The site considered here, on a PDZ domain of the dog tight junction protein ZO-3, poses a mixed chemical problem. A leucine-rich β-strand offers backbone groups for hydrogen bonding, while lysine, arginine and acidic residues lie along it and in the neighbouring loops. A binder has to cover the nonpolar surface while accommodating those charges.

Target sequence: SVLVRRTESEEFGVTLGSQIFIKHITDSGLAARNRGLQEGDLILQINGVSSENLSLSDTRRLIEKSEGKLTLLVLRDR

Starting minibinder, 86 residues: SNREIRMVIIANMELIAERLAKGGSEEEFAEARQDIIDYVKEQVKLYKEEEEDPAAEIAQVRKDGKEWLKLLKEARKIWKERKANQ

In silico complex, binder last:
């Protein structure tokens, strides 16, 4: 048999980004106490790390590993 | 049409105070104290700008700030005692 290999060095020629946004803020959570944050805010950075290069699961992991202080840079665009 | 970029800080002061009591520094205590002061100022400002009758919310924010400053003061006391016993 012959193993047909797709050439890994060849790419479709795209560079992808991601957009992570605040979907829901739990009323009992710490984030709900901050008037500066609202549902729909686009997250640009989490603790100084750009969200552009993070998957949603990586983002959750980064947030969960925060040591008591979560710094979010957010964009609110109308 | 309008874009706004905003930095939002969300903190668990009990966890922060516990960590600083175990292994903090004078600089970290000062920073945490200033963060609380800045948080209260910003929240009061936002409530005044965005709510029609924010008195109860502002009172709660100020109360939270006082409680957190007290927690931090206790953490600092513990930290100093541990350093003295080493």
């Amino acid at each position: 048999s012959v193993l047909v290999r797709r050439t890994e060095s060849e790419e479709f020629g795209v560079t992808l980004g991601s957009q992570i946004f605040i979907k829901h803020i739990t009323d009992s959570g710490l984030a709900a106490r901050n008037r500066g944050l609202q549902e729909g805010d686009l997250i640009l950075q989490i603790n100084g790390v750009s969200s552009e290069n993070l998957s949603l699961s990586d983002t959750r992991r980064l947030i969960e590993k925060s040591e008591g202080k979560l710094t979010l840079l957010v964009l609110r665009d109308r | 049409s309008n874009r706004e970029i905003r930095m939002v800080i969300i903190a668990n002061m009990e966890l922060i105070a516990e960590r600083l009591a175990k292994g903090g520094s004078e600089e970290e205590f000062a920073e945490a104290r200033q963060d609380i002061i800045d948080y209260v100022k910003e929240q009061v400002k936002l409530y005044k700008e965005e709510e029609e009758d924010p008195a109860a919310e502002i009172a709660q924010v100020r109360k939270d700030g006082k409680e957190w400053l007290k927690l931090l003061k206790e953490a600092r006391k513990i930290w100093k005692e541990r350093k003295a016993n080493q």

All structures and binding outcomes below were computed, not measured. In the starting model, the binder's first strand paired with the target strand spanning K69 to D77, and its helices reached target E67, K69, N34 and R35.

## Trial 1: R3→E + W68→E

Binder R3, early in the strand, rested against target L75, and binder W68, in the third helix, grazed target R33. With both replaced by glutamate, predicted binding was about unchanged from the start. E3 took over the backbone hydrogen bond to target R76 from binder E4, and binder N2 moved onto L75, suggesting an adaptable strand end. Neither mutation was kept.

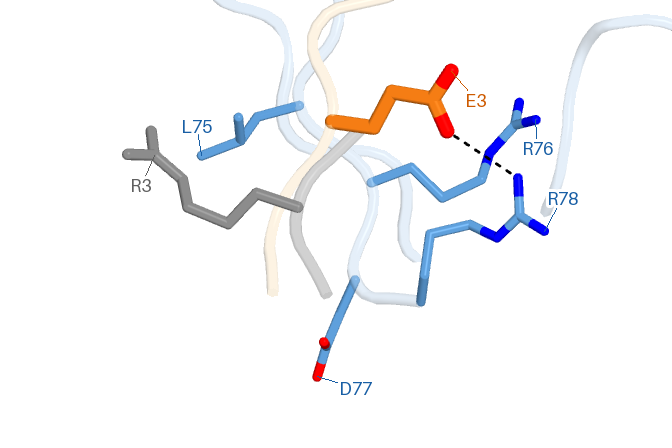
R3→E beside target L75 to R78, with the old side chain gray, the new one orange and target residues blue. These views use one predicted model apiece and draw its polar contacts as dashes; the text counts only contacts that most of the models share.

## Trial 2: E4→Y

Binder E4 paired with target R76 through its backbone. According to the structural model, E4→Y left binding essentially unaffected. Tyrosine preserved the pairing, lay against R76 and added a hydrogen bond to it, apparently to little benefit. The starting design was retained.

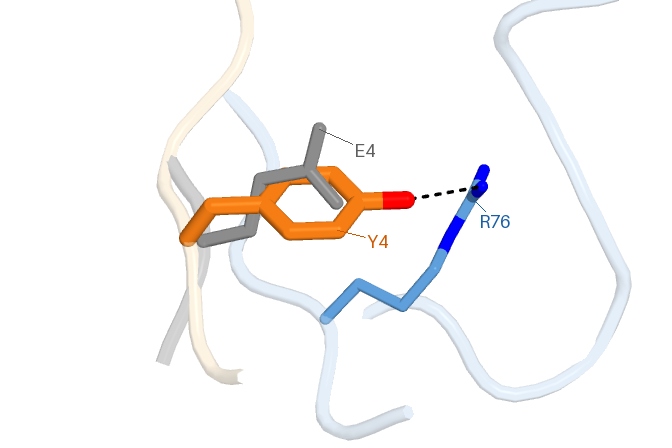
E4→Y beside target R76.

## Trial 3: R6→E + E51→D

Binder R6 paired with target V74, touched and hydrogen-bonded to G36, and sat near the like charge of R76. Binder E51, in a loop, formed a salt bridge with target R35. When both mutations were introduced, predicted affinity fell, and they were dropped. The complex could not be modelled reliably. Losing the G36 contact or shortening the reach to R35 may have outweighed any relief of repulsion.

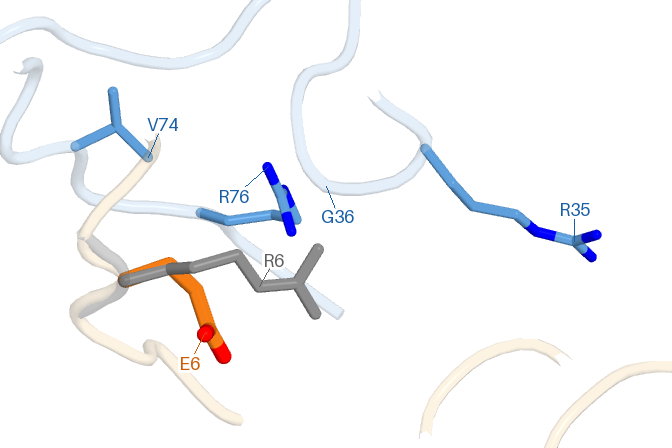
R6→E among target R35, G36, V74 and R76.

## Trial 4: V8→W + I10→V

On the binder strand, V8 lay against target N34 and L37, and I10 against target L30, A31 and L70. The predicted outcome was a large loss of affinity, with no dependable binding geometry. Tryptophan may have been too bulky, or valine too small to fill its hydrophobic patch, but the effects were not separated. Both were discarded.

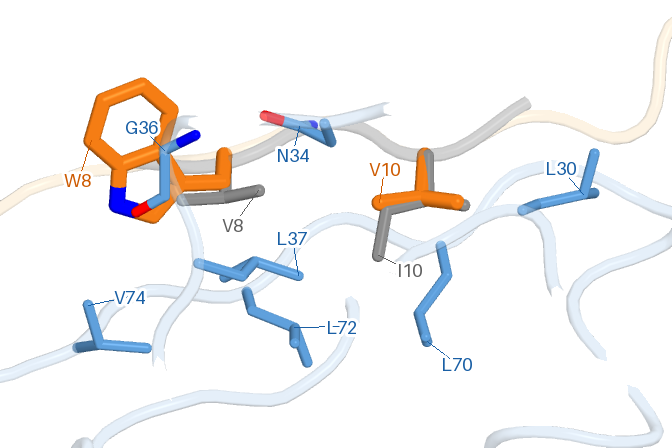
V8→W + I10→V among target L30, N34, L37, L70 and L72.

## Trial 5: I9→M

Binder I9, also in the strand, touched target K69 and hydrogen-bonded through its backbone to N34. For I9→M, predicted binding improved relative to the starting design. Methionine kept the same contacts, and binder E50 settled against target R35. The flexible, unbranched side chain may have eased the fit, although the contacts offered no clear explanation. M9 was carried forward.

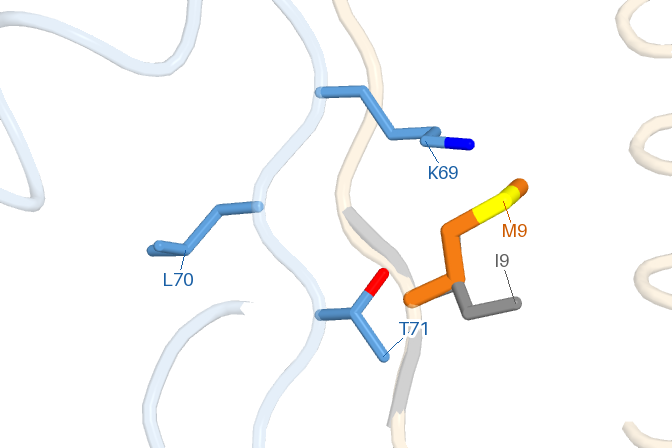
I9→M beside target K69, L70 and T71.

## Trial 6: R6→Y + M7→I

Binder R6 contacted target G36 and V74, while its neighbour M7 lay across target T71 and L73. In the model, the pair greatly decreased binding and was not kept. The binder's placement became uncertain, so contacts could not show whether the aromatic ring or the branched isoleucine was responsible.

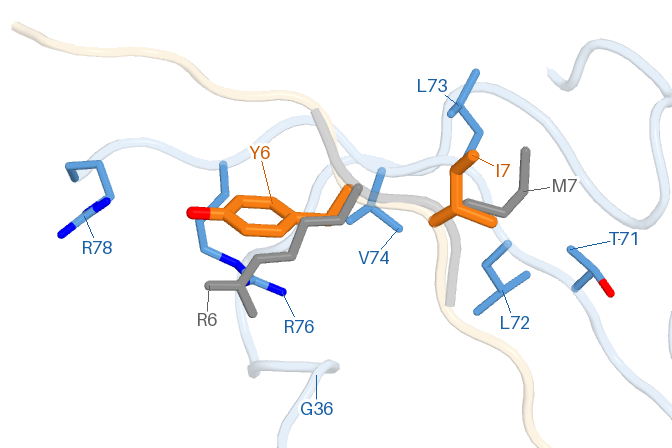
R6→Y + M7→I near target G36, T71, L73, V74 and R76.

## Trial 7: R6→Y

Here binder R6, with its hydrogen bond to the target G36 backbone, was replaced alone. When tyrosine was put into the best design so far, predicted affinity fell sharply, again without a trustworthy complex. The preceding loss therefore did not require M7→I. Arginine may have helped anchor this version of the binder, and it was retained.

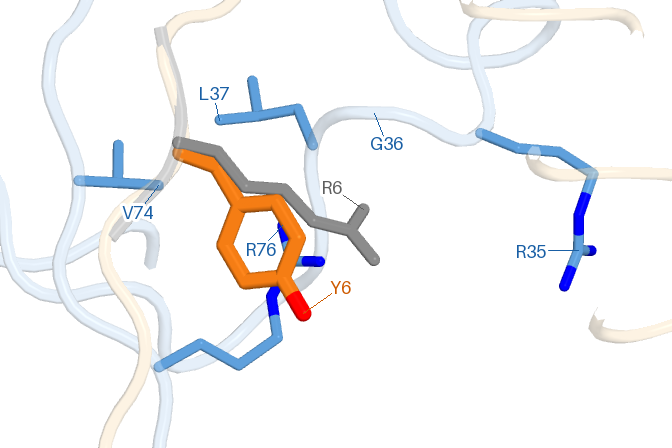
R6→Y among target R35, G36, L37, V74 and R76.

## Trial 8: R6→Y + A11→L

The replacement of binder R6, beside target G36, was combined with a mutation at the strand's far end, where A11 only brushed target L30, G68 and K69. Predicted binding improved relative to the best design so far, and both mutations were carried forward.

Y6 gave up G36 but kept the backbone pairing and lay against target V74 and R76. Binder L11 and D35 pressed against target K69, which M9 released, while binder N12 and L15 gained contact with target G68 and E67, respectively. Comparison with trial 7 showed that A11→L made the difference when tyrosine was present, plausibly by securing this end of the strand against the lysine's aliphatic stem. Whether Y6 itself helped remained unknown.

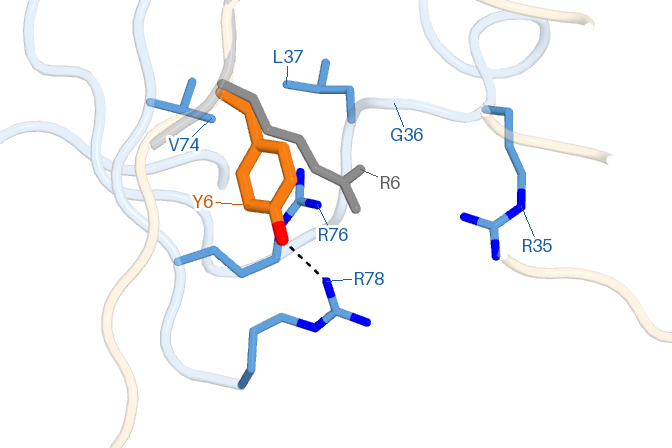
R6→Y near target G36, V74, R76 and R78.

## Trial 9: M7→I

Binder M7 still spanned target T71 and L73. According to the structural model, M7→I left binding about the same. Isoleucine held L73 and lost T71, suggesting that hydrophobic contact with L73 sufficed in this background. M7 stayed.

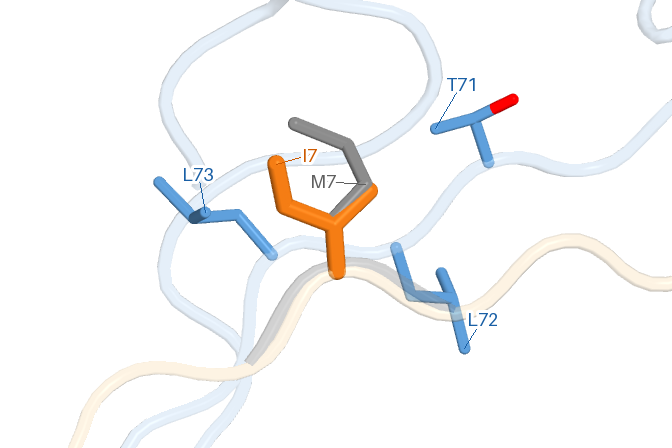
M7→I beside target T71, L72 and L73.

## Trial 10: S1→A

Binder S1, at the amino terminus, made only glancing contact with target D77. With alanine there, predicted affinity held. A1 found no stable partner, as expected of a terminus contributing little to the interface, and the mutation was not kept.

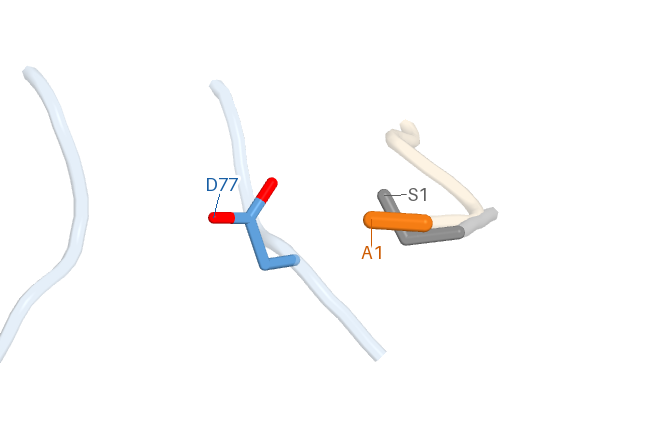
S1→A near target D77.

## Trial 11: Y6→F

Binder Y6 rested against target V74 and R76. The predicted outcome of removing its hydroxyl was no appreciable change in affinity. Phenylalanine reproduced the packing and backbone pairing, implying that the hydroxyl was dispensable. Y6 was retained.

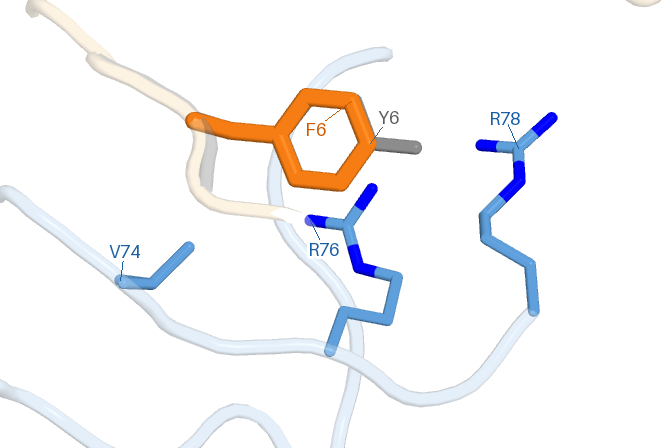
Y6→F beside target V74, R76 and R78.

## Trial 12: N12→I

Binder N12, in the loop after the strand, touched target L30 and G68 and paired with the G68 backbone. For N12→I, predicted binding was greatly weakened relative to the best design so far. Isoleucine preserved those contacts, but binder I10 lost target L30 and A31, and binder Y6 lost its packing against V74. A β-branched residue may have distorted the turn and shifted the strand. The mutation was rejected.

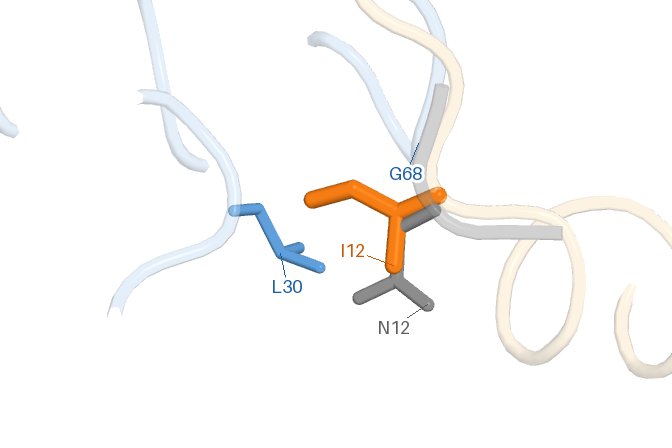
N12→I beside target L30 and G68.

## Trial 13: L11→F + D35→E

Binder L11 and second-helix D35 both touched target K69, the latter also forming a salt bridge. In the model, enlarging both greatly decreased binding. The new residues maintained those contacts, but the salt bridge from binder E31 to K69 disappeared, as did the hydrogen bond from binder Q43 to target N34 and the packing of Y6 against target V74. Crowding around K69 was a plausible cause, attributable to either mutation or both. Neither was kept.

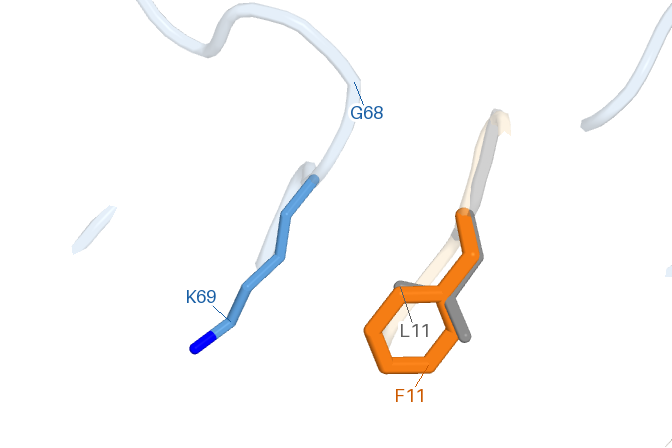
L11→F beside target G68 and K69.

## Trial 14: R3→E + L11→R

Binder R3 touched target L75 and formed a salt bridge with D77, while binder L11 lay against target K69. When both were replaced, predicted affinity fell steeply. E3 lost the salt bridge. R11 added hydrogen bonds to target T71 and the L70 backbone, but binder D35 disengaged from K69. Because R3→E had been tolerated in trial 1, a positive charge beside K69 seemed the likelier cause, although the backgrounds differed. Both were dropped.

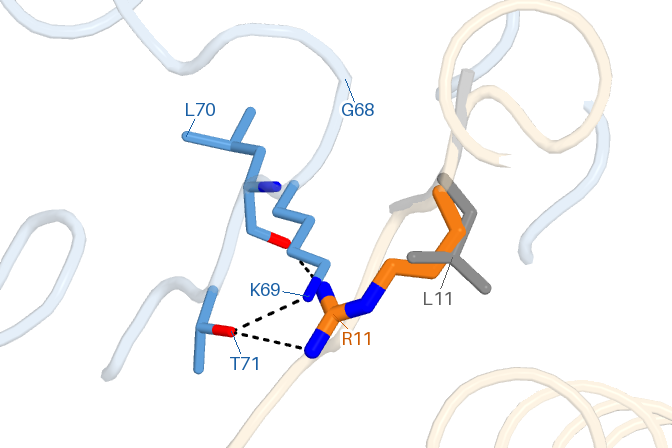
L11→R among target G68, K69, L70 and T71.

## Trial 15: Q43→Y + E50→Q

In the binder's second helix, Q43 hydrogen-bonded to target N34 and the R35 backbone, while E50 touched R35 and formed a salt bridge with target R78. The prediction was essentially no change in affinity. Y43 lay against target N34 and G36, and Q50 merely skimmed R76. New hydrogen bonds from binder Y39 and Y47 to N34, and a salt bridge from binder E57 to R35, may have offset the losses. The pair was not adopted.

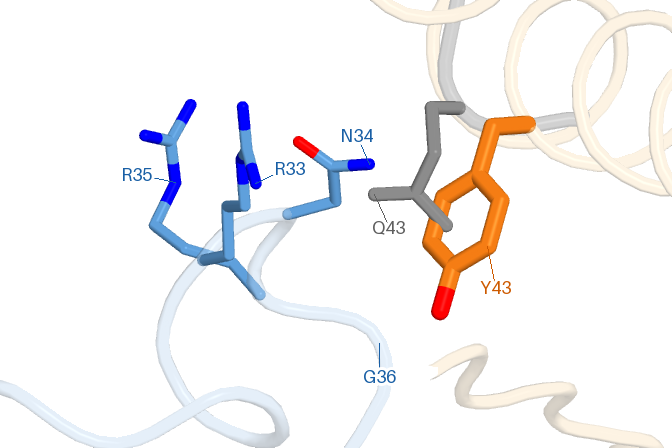
Q43→Y beside target R33, N34, R35 and G36.

## Trial 16: Y47→E

Binder Y47, on the same helix, leaned on target R35. For Y47→E, predicted binding was about unchanged relative to the best design so far. Glutamate kept the contact and added a salt bridge, perhaps redundant because binder E51 already paired with R35. Y47 stayed.

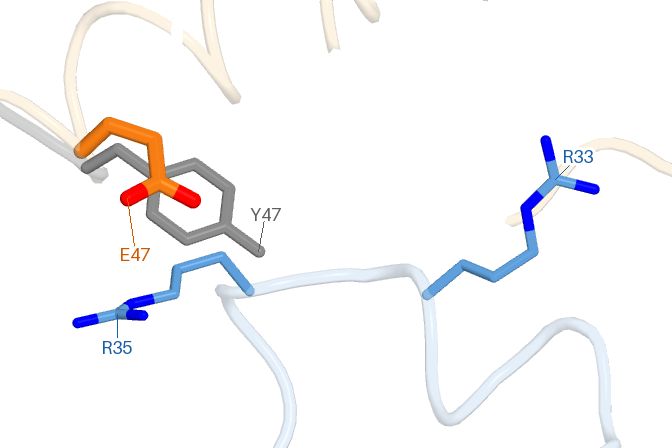
Y47→E near target R33 and R35.

## The resulting design

The best design overall carried R6→Y + I9→M + A11→L and was predicted to bind far better than the start, with a confidently modelled interface.

Final sequence: SNREIYMVMILNMELIAERLAKGGSEEEFAEARQDIIDYVKEQVKLYKEEEEDPAAEIAQVRKDGKEWLKLLKEARKIWKERKANQ

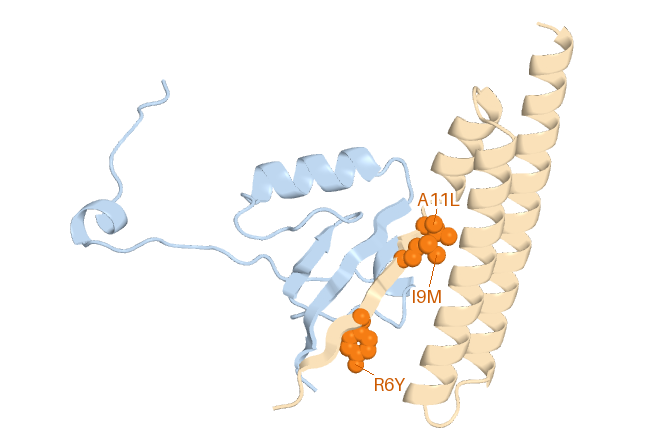
The final complex, with the target pale blue, the binder pale orange and the side chains that differ from the start as orange spheres.

The predictions favor a binder whose residues 2 to 12 pair, backbone to backbone, along target R78 to G68. Aliphatic side chains suit this strand: I5 and methionine or isoleucine at 7 against target L73, V8 against L37, and I10 against L30, A31 and L70. Methionine is preferred to isoleucine at 9. Target K69 is best served by binder L11 with acidic E31 and D35 nearby, and with that leucine present, tyrosine or phenylalanine fits at 6.

The models disfavor tyrosine at binder position 6 with alanine at 11, and isoleucine in place of N12. Paired mutations also caution against resizing V8 and I10, combining E6 with D51, and adding further bulk or positive charge beside target K69. The binder's amino terminus and the helix positions facing target R35 tolerated change, but extra polar contacts there brought no predicted gain.